# Nanobody mutations against a winged helix DNA-binding protein

Target, a winged helix DNA-binding protein from Erythrobacteraceae (possibly one domain of it): MERPRRRRGGERQLIRNPRPALPDPRLVRQILRQRQLRAKFFDGELFADPAWDILLDLTAARAEHSRVSVTSLCIASGVPPTTALRWIGQMTSAGLLERVEDESDRRRAFIALIDKAADAMARYFAEVGRLPA

Starting nanobody, numbered sequentially rather than by an antibody scheme: QVKLQESGGGLVQPGGSLRLSCASSVPVSRLEAVGWYRQAPGKQRELVAGINSNGNTMYADSVKGRFTISRDDAKNTVFLQMNSLTTEDTAVYYCNALLREGGDEYEYWGQGTQVTVSS

All structures and binding outcomes here are computed predictions, not measurements.

## G50L

Is the G50L mutant a better binder than its parent, the starting nanobody?

Result: No, it is predicted to be far poorer, and the parent stays. G50, in the binder's CDR2, only grazes target I75. With leucine there, the complex cannot be modelled reliably. Glycine has no side chain, so there may be no room for a bulky replacement.

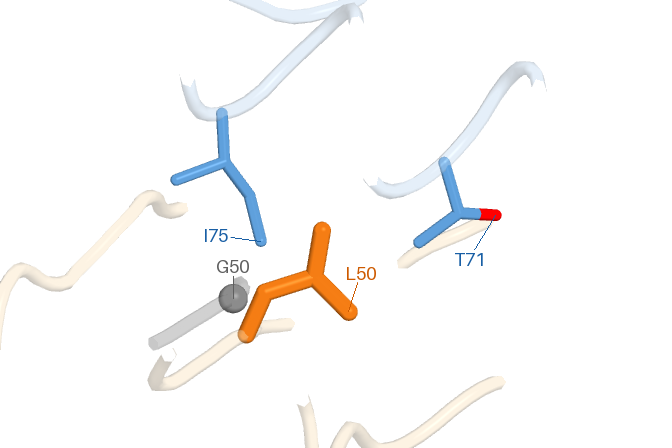
G50L near target T71 and I75, with the old side chain gray, the new one orange and target residues blue. Only one of the repeated predictions is pictured each time, with dashes for its possible hydrogen bonds; the text goes by what most predictions agree on, which may be fewer bonds.

## E105L

What happens to binding with E105L?

Result: Predicted binding drops sharply, so the mutation is discarded. In CDR3, E105 rests against target V68 and hydrogen-bonds to S69, S72 and the backbone of S69, while its own backbone bonds to target R108. The mutant yields no trustworthy binding arrangement. A leucine side chain cannot form hydrogen bonds, which probably leaves the serines without a partner.

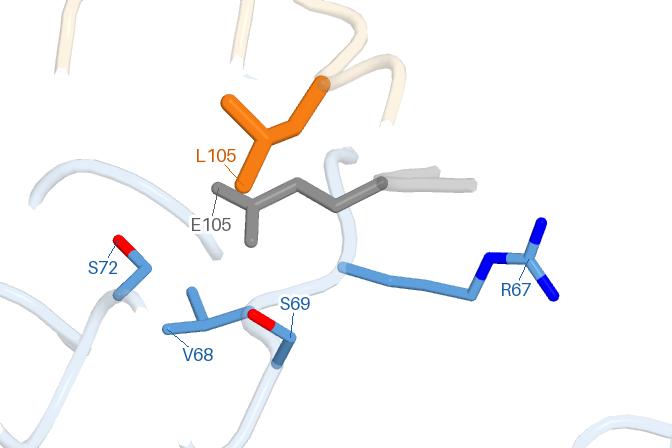
E105L beside target R67, V68, S69 and S72.

## M58F

Were the binder to carry M58F, how would it fare against the parent?

Result: Likely far worse, and the parent is retained. M58 of CDR2 lies against target C74, I75 and P81, whereas the mutant has no dependable placement on the target. Both side chains are hydrophobic, but a rigid ring may not fit where flexible methionine does.

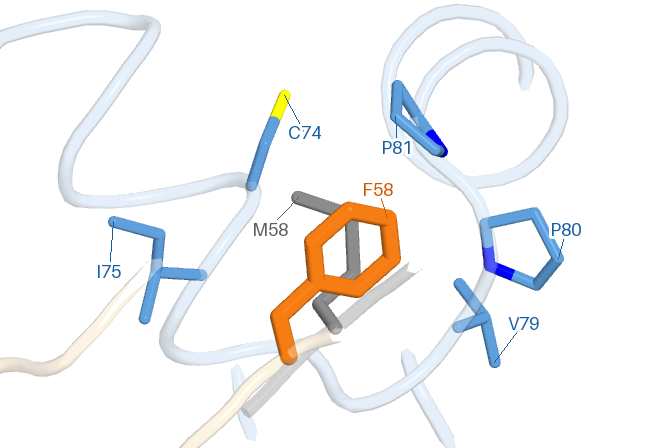
M58F with target C74, I75, V79, P80 and P81.

## R100Y

R100Y: keep or toss, binding-wise?

Result: Either, as predicted binding is about the same; the parent stays. R100 in CDR3 forms a salt bridge with target E64 and touches and hydrogen-bonds to S66, but sits near the like-charged R29. Tyrosine keeps only the nonbonded contact with S66. Binder L98 also loses target S72, and binder E105 its bond to R108. Relief from repulsion may offset these losses.

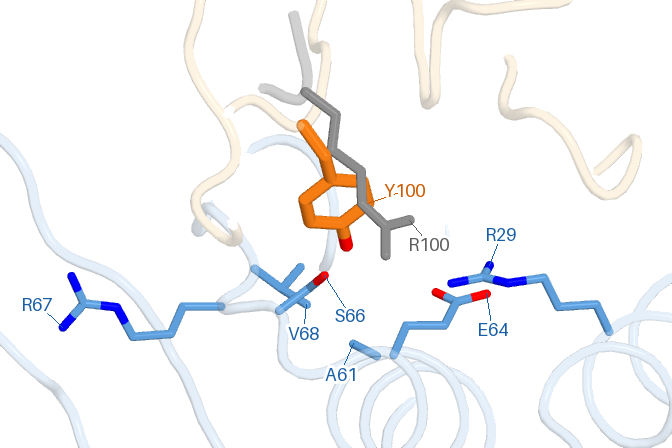
R100Y among target R29, E64, S66 and their neighbors.

## E105Q

Would E105Q hurt how the binder sticks?

Result: No real effect is expected, and E105 stays. Like glutamate, glutamine touches target V68 and hydrogen-bonds to S72 and the S69 backbone. It gives up the bonds to the S69 side chain and R108, but adds a backbone bond to target R67. Alongside E105L, this suggests that hydrogen bonding matters more here than charge.

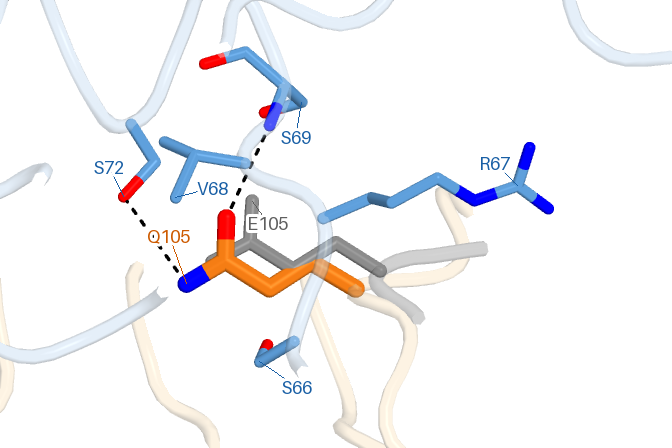
E105Q beside target S66, R67, V68, S69 and S72.

## E32F

Does E32F make a better binder than the parent?

Result: Yes, it is predicted to bind better and becomes the new parent. E32 in CDR1 has no lasting contact, while phenylalanine settles against target R29. Aromatic rings pair well with arginine, and the added contact surface may explain the gain, which comes even though binder R100 loses its salt bridge to target E64.

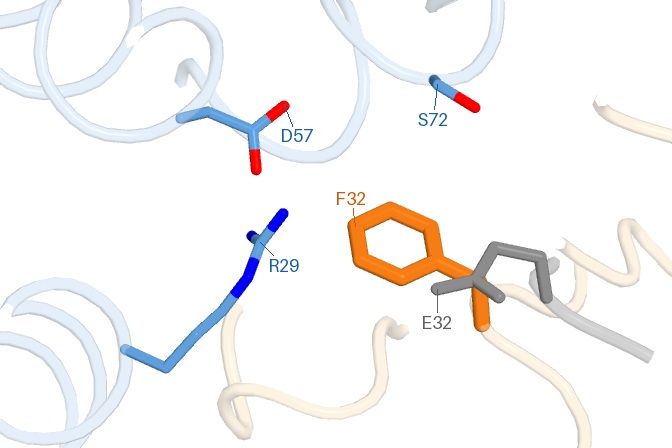
E32F with target R29, D57 and S72.

## N56R

How does binding respond to N56R?

Result: Predicted binding increases, and this mutant, now E32F+N56R, becomes the parent. N56 in CDR2 touches target Q36 and hydrogen-bonds to the backbones of I75 and A76. The longer arginine forms a salt bridge with target D53, hydrogen-bonds to Q36 and lies along A76 and G78. These contacts seem to outweigh the nearby positive charges of target R35 and R38.

Elsewhere, binder Y37 gains contact with target T71 and binder R100 recovers its bridge to E64, while binder K64 loses its bridge to target E45.

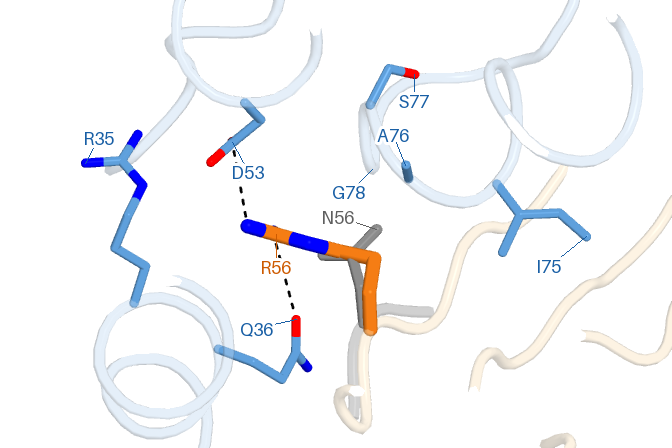
N56R with target R35, Q36, D53 and the stretch from I75 to G78.

## M58A

How would a binder carrying M58A compare with the parent?

Result: Likely worse, so M58 stays. Methionine now touches target I75, G78 and P81, and alanine falls short of P81. Binder L98 also loses target T71. New contacts from binder N54 to target R33 and binder K64 to target E45 apparently do not compensate. Together with M58F, this suggests that the site needs both reach and flexibility.

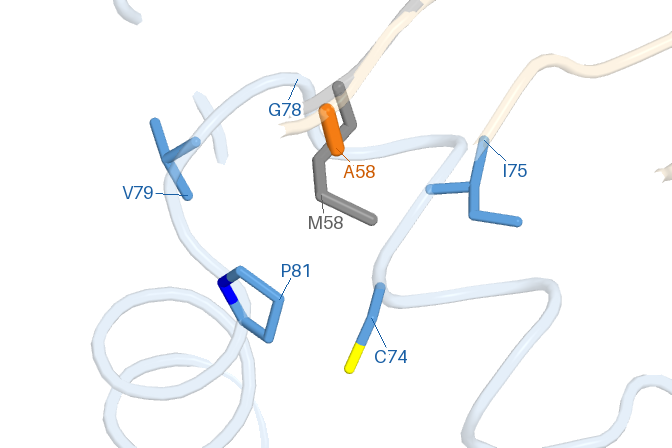
M58A with target C74, I75, G78, V79 and P81.

## L98H

Is L98H one to keep or to toss?

Result: Keep; modelled binding improves, making E32F+N56R+L98H the parent. L98 in CDR3 sits against target T71 and S72. Histidine retains T71 and adds a hydrogen bond to S69, so a polar ring plausibly suits this hydroxyl-rich patch better. Binder F32 also shifts from target R29 to S72, binder E105 nestles against S69, and binder K64 regains its bridge to E45.

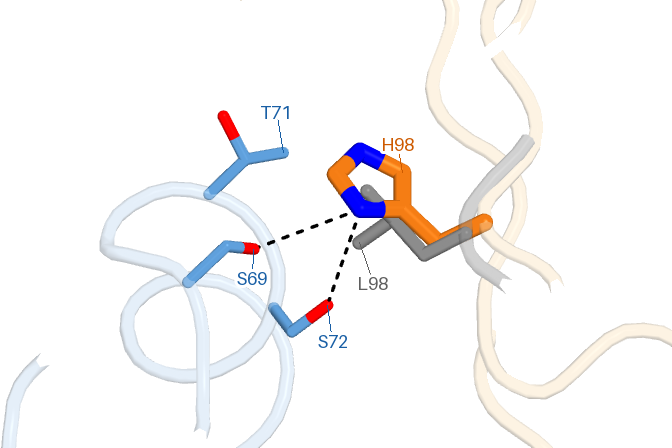
L98H facing target S69, T71 and S72.

## H98Y

Would H98Y weaken the binder's hold?

Result: Yes, it is predicted to hurt, and H98 stays. Tyrosine touches target S69 and T71 but lacks histidine's hydrogen bond to S69. Binder F32 returns from target S72 to R29, and binder E105 loses its close fit against S69. The larger ring probably cannot place its polar group where histidine does.

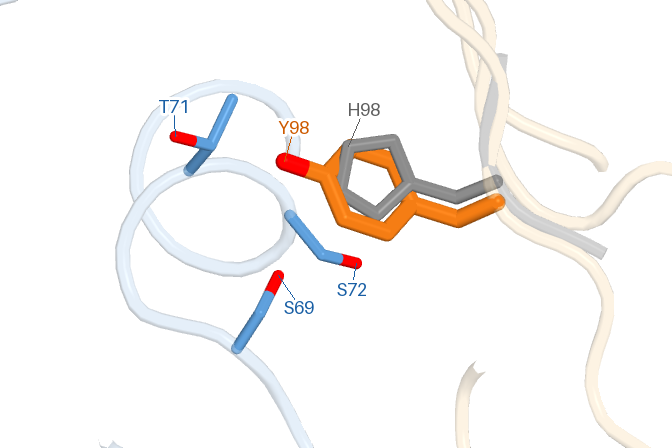
H98Y facing target S69, T71 and S72.

## I51V

Is the I51V mutant a better binder than the parent?

Result: No, they are predicted to be on par, and the parent stays. Isoleucine and valine at this CDR2 position both just brush target I75, so trimming the side chain changes little at the interface.

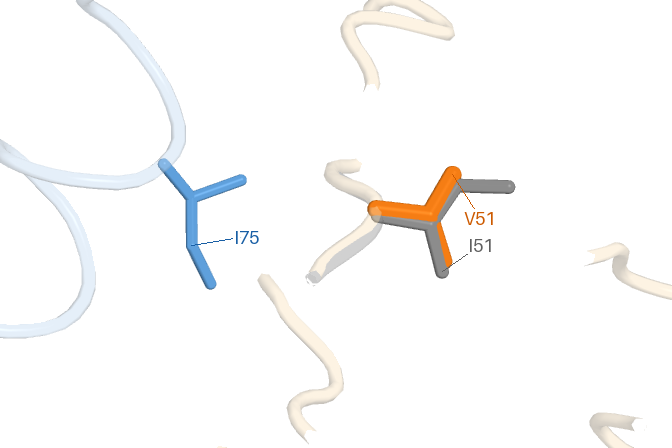
I51V near target I75.

## E107S

What does E107S do to binding?

Result: Predicted binding stays put, and E107 is retained. Neither glutamate nor serine at this CDR3 position holds a lasting contact with the target, which probably explains why the lost charge goes unnoticed.

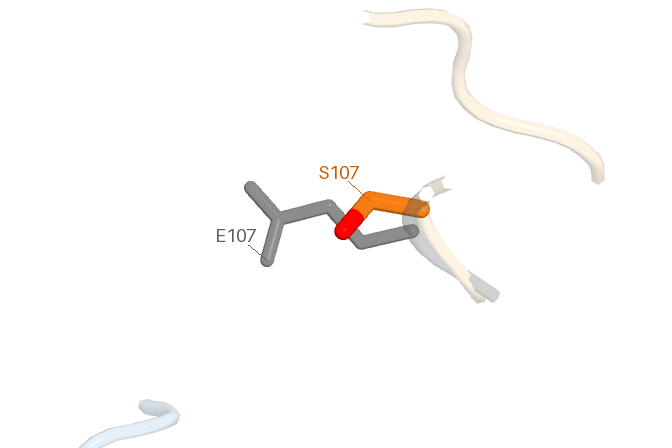
E107S, with no target residue close enough to be drawn.

## R56N

With R56N, how would the binder fare relative to the parent?

Result: Likely far worse, so R56 stays. Asparagine still hydrogen-bonds to target Q36 and also bonds to the I75 backbone. However, it loses the D53 salt bridge, the bond to the A76 backbone and the contacts with A76 and G78. Binder F32 picks up target R29. This reversal, made with H98 present, supports the inference that arginine's length and charge matter here.

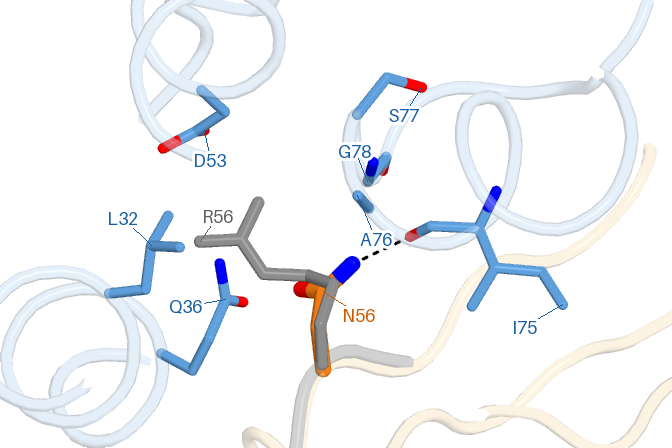
R56N with target L32, Q36, D53 and the stretch from I75 to G78.

## G55S

For binding, should G55S be kept or tossed?

Result: Either, since modelled binding is essentially unaffected; the parent stays. G55 in CDR2 only skims target Q36, and serine does the same, its hydroxyl finding no target partner.

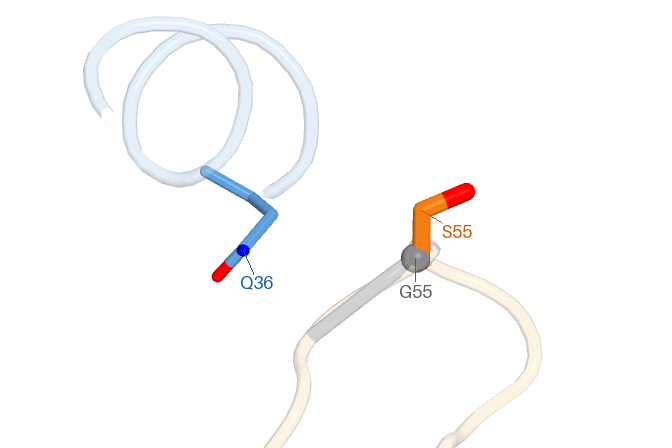
G55S near target Q36.

## G55Q

Would G55Q hurt binding?

Result: No, it likely has no real effect, and G55 remains. Glutamine, though longer, also makes only glancing contact with target Q36. Binder E105 gains a contact with target V68 without evident benefit. Position 55 appears to sit at a tolerant edge of the interface.

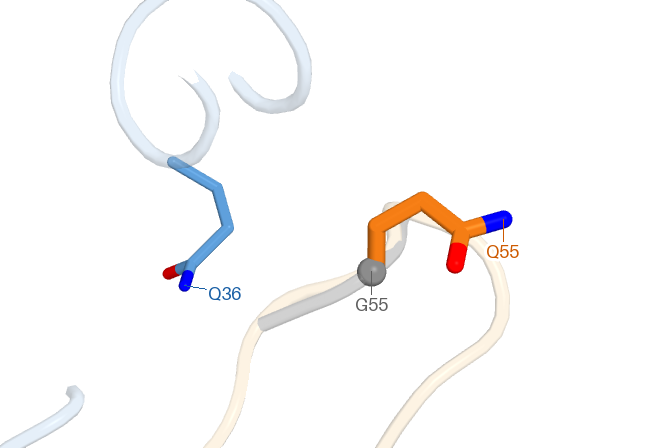
G55Q near target Q36.

## Y59K

Does Y59K give a better binder than the parent?

Result: No, predicted binding is about equal, and the parent stays. Y59 in CDR2 lightly brushes target V79, P80 and P81, and lysine brushes only the prolines. Such marginal contacts probably contribute little either way.

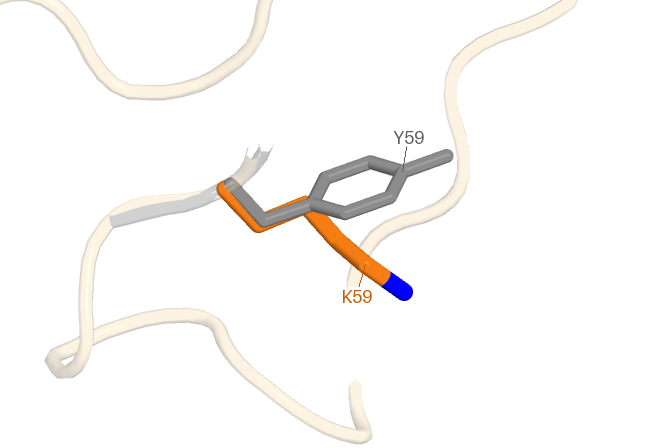
Y59K, with no target residue close enough to be drawn.

## The final design

The best design carries E32F+N56R+L98H. It is predicted to bind far better than the starting nanobody, with a confidently modelled interface.

Final sequence: QVKLQESGGGLVQPGGSLRLSCASSVPVSRLFAVGWYRQAPGKQRELVAGINSNGRTMYADSVKGRFTISRDDAKNTVFLQMNSLTTEDTAVYYCNAHLREGGDEYEYWGQGTQVTVSS

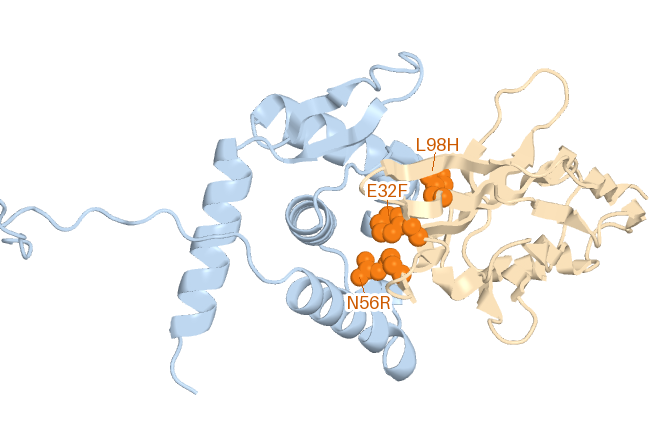
The final complex, with the target pale blue, the binder pale orange and side chains that differ from the start as orange spheres.

## What this target wants from a binder

The predictions favor hydrogen-bonding side chains facing target S69, T71 and S72: histidine at binder position 98, and glutamate or glutamine at 105. They favor arginine at 56, reaching target D53 and Q36, and phenylalanine at 32, against target S72 or R29. The hydrophobic patch around target I75 and P81 is best served, among the residues tried, by flexible methionine at 58, with glycine retained at 50.

Binder Y37 on target T71, L47 on P81, and the salt bridges from binder K64 and D104 to target E45 and R67 also support the modelled interface, though these positions are untested. The mutations tried at 51, 55, 59, 100 and 107 make little predicted difference.

The predictions argue against leucine at 50 or 105, phenylalanine or alanine at 58, tyrosine in place of histidine at 98, and a return to asparagine at 56.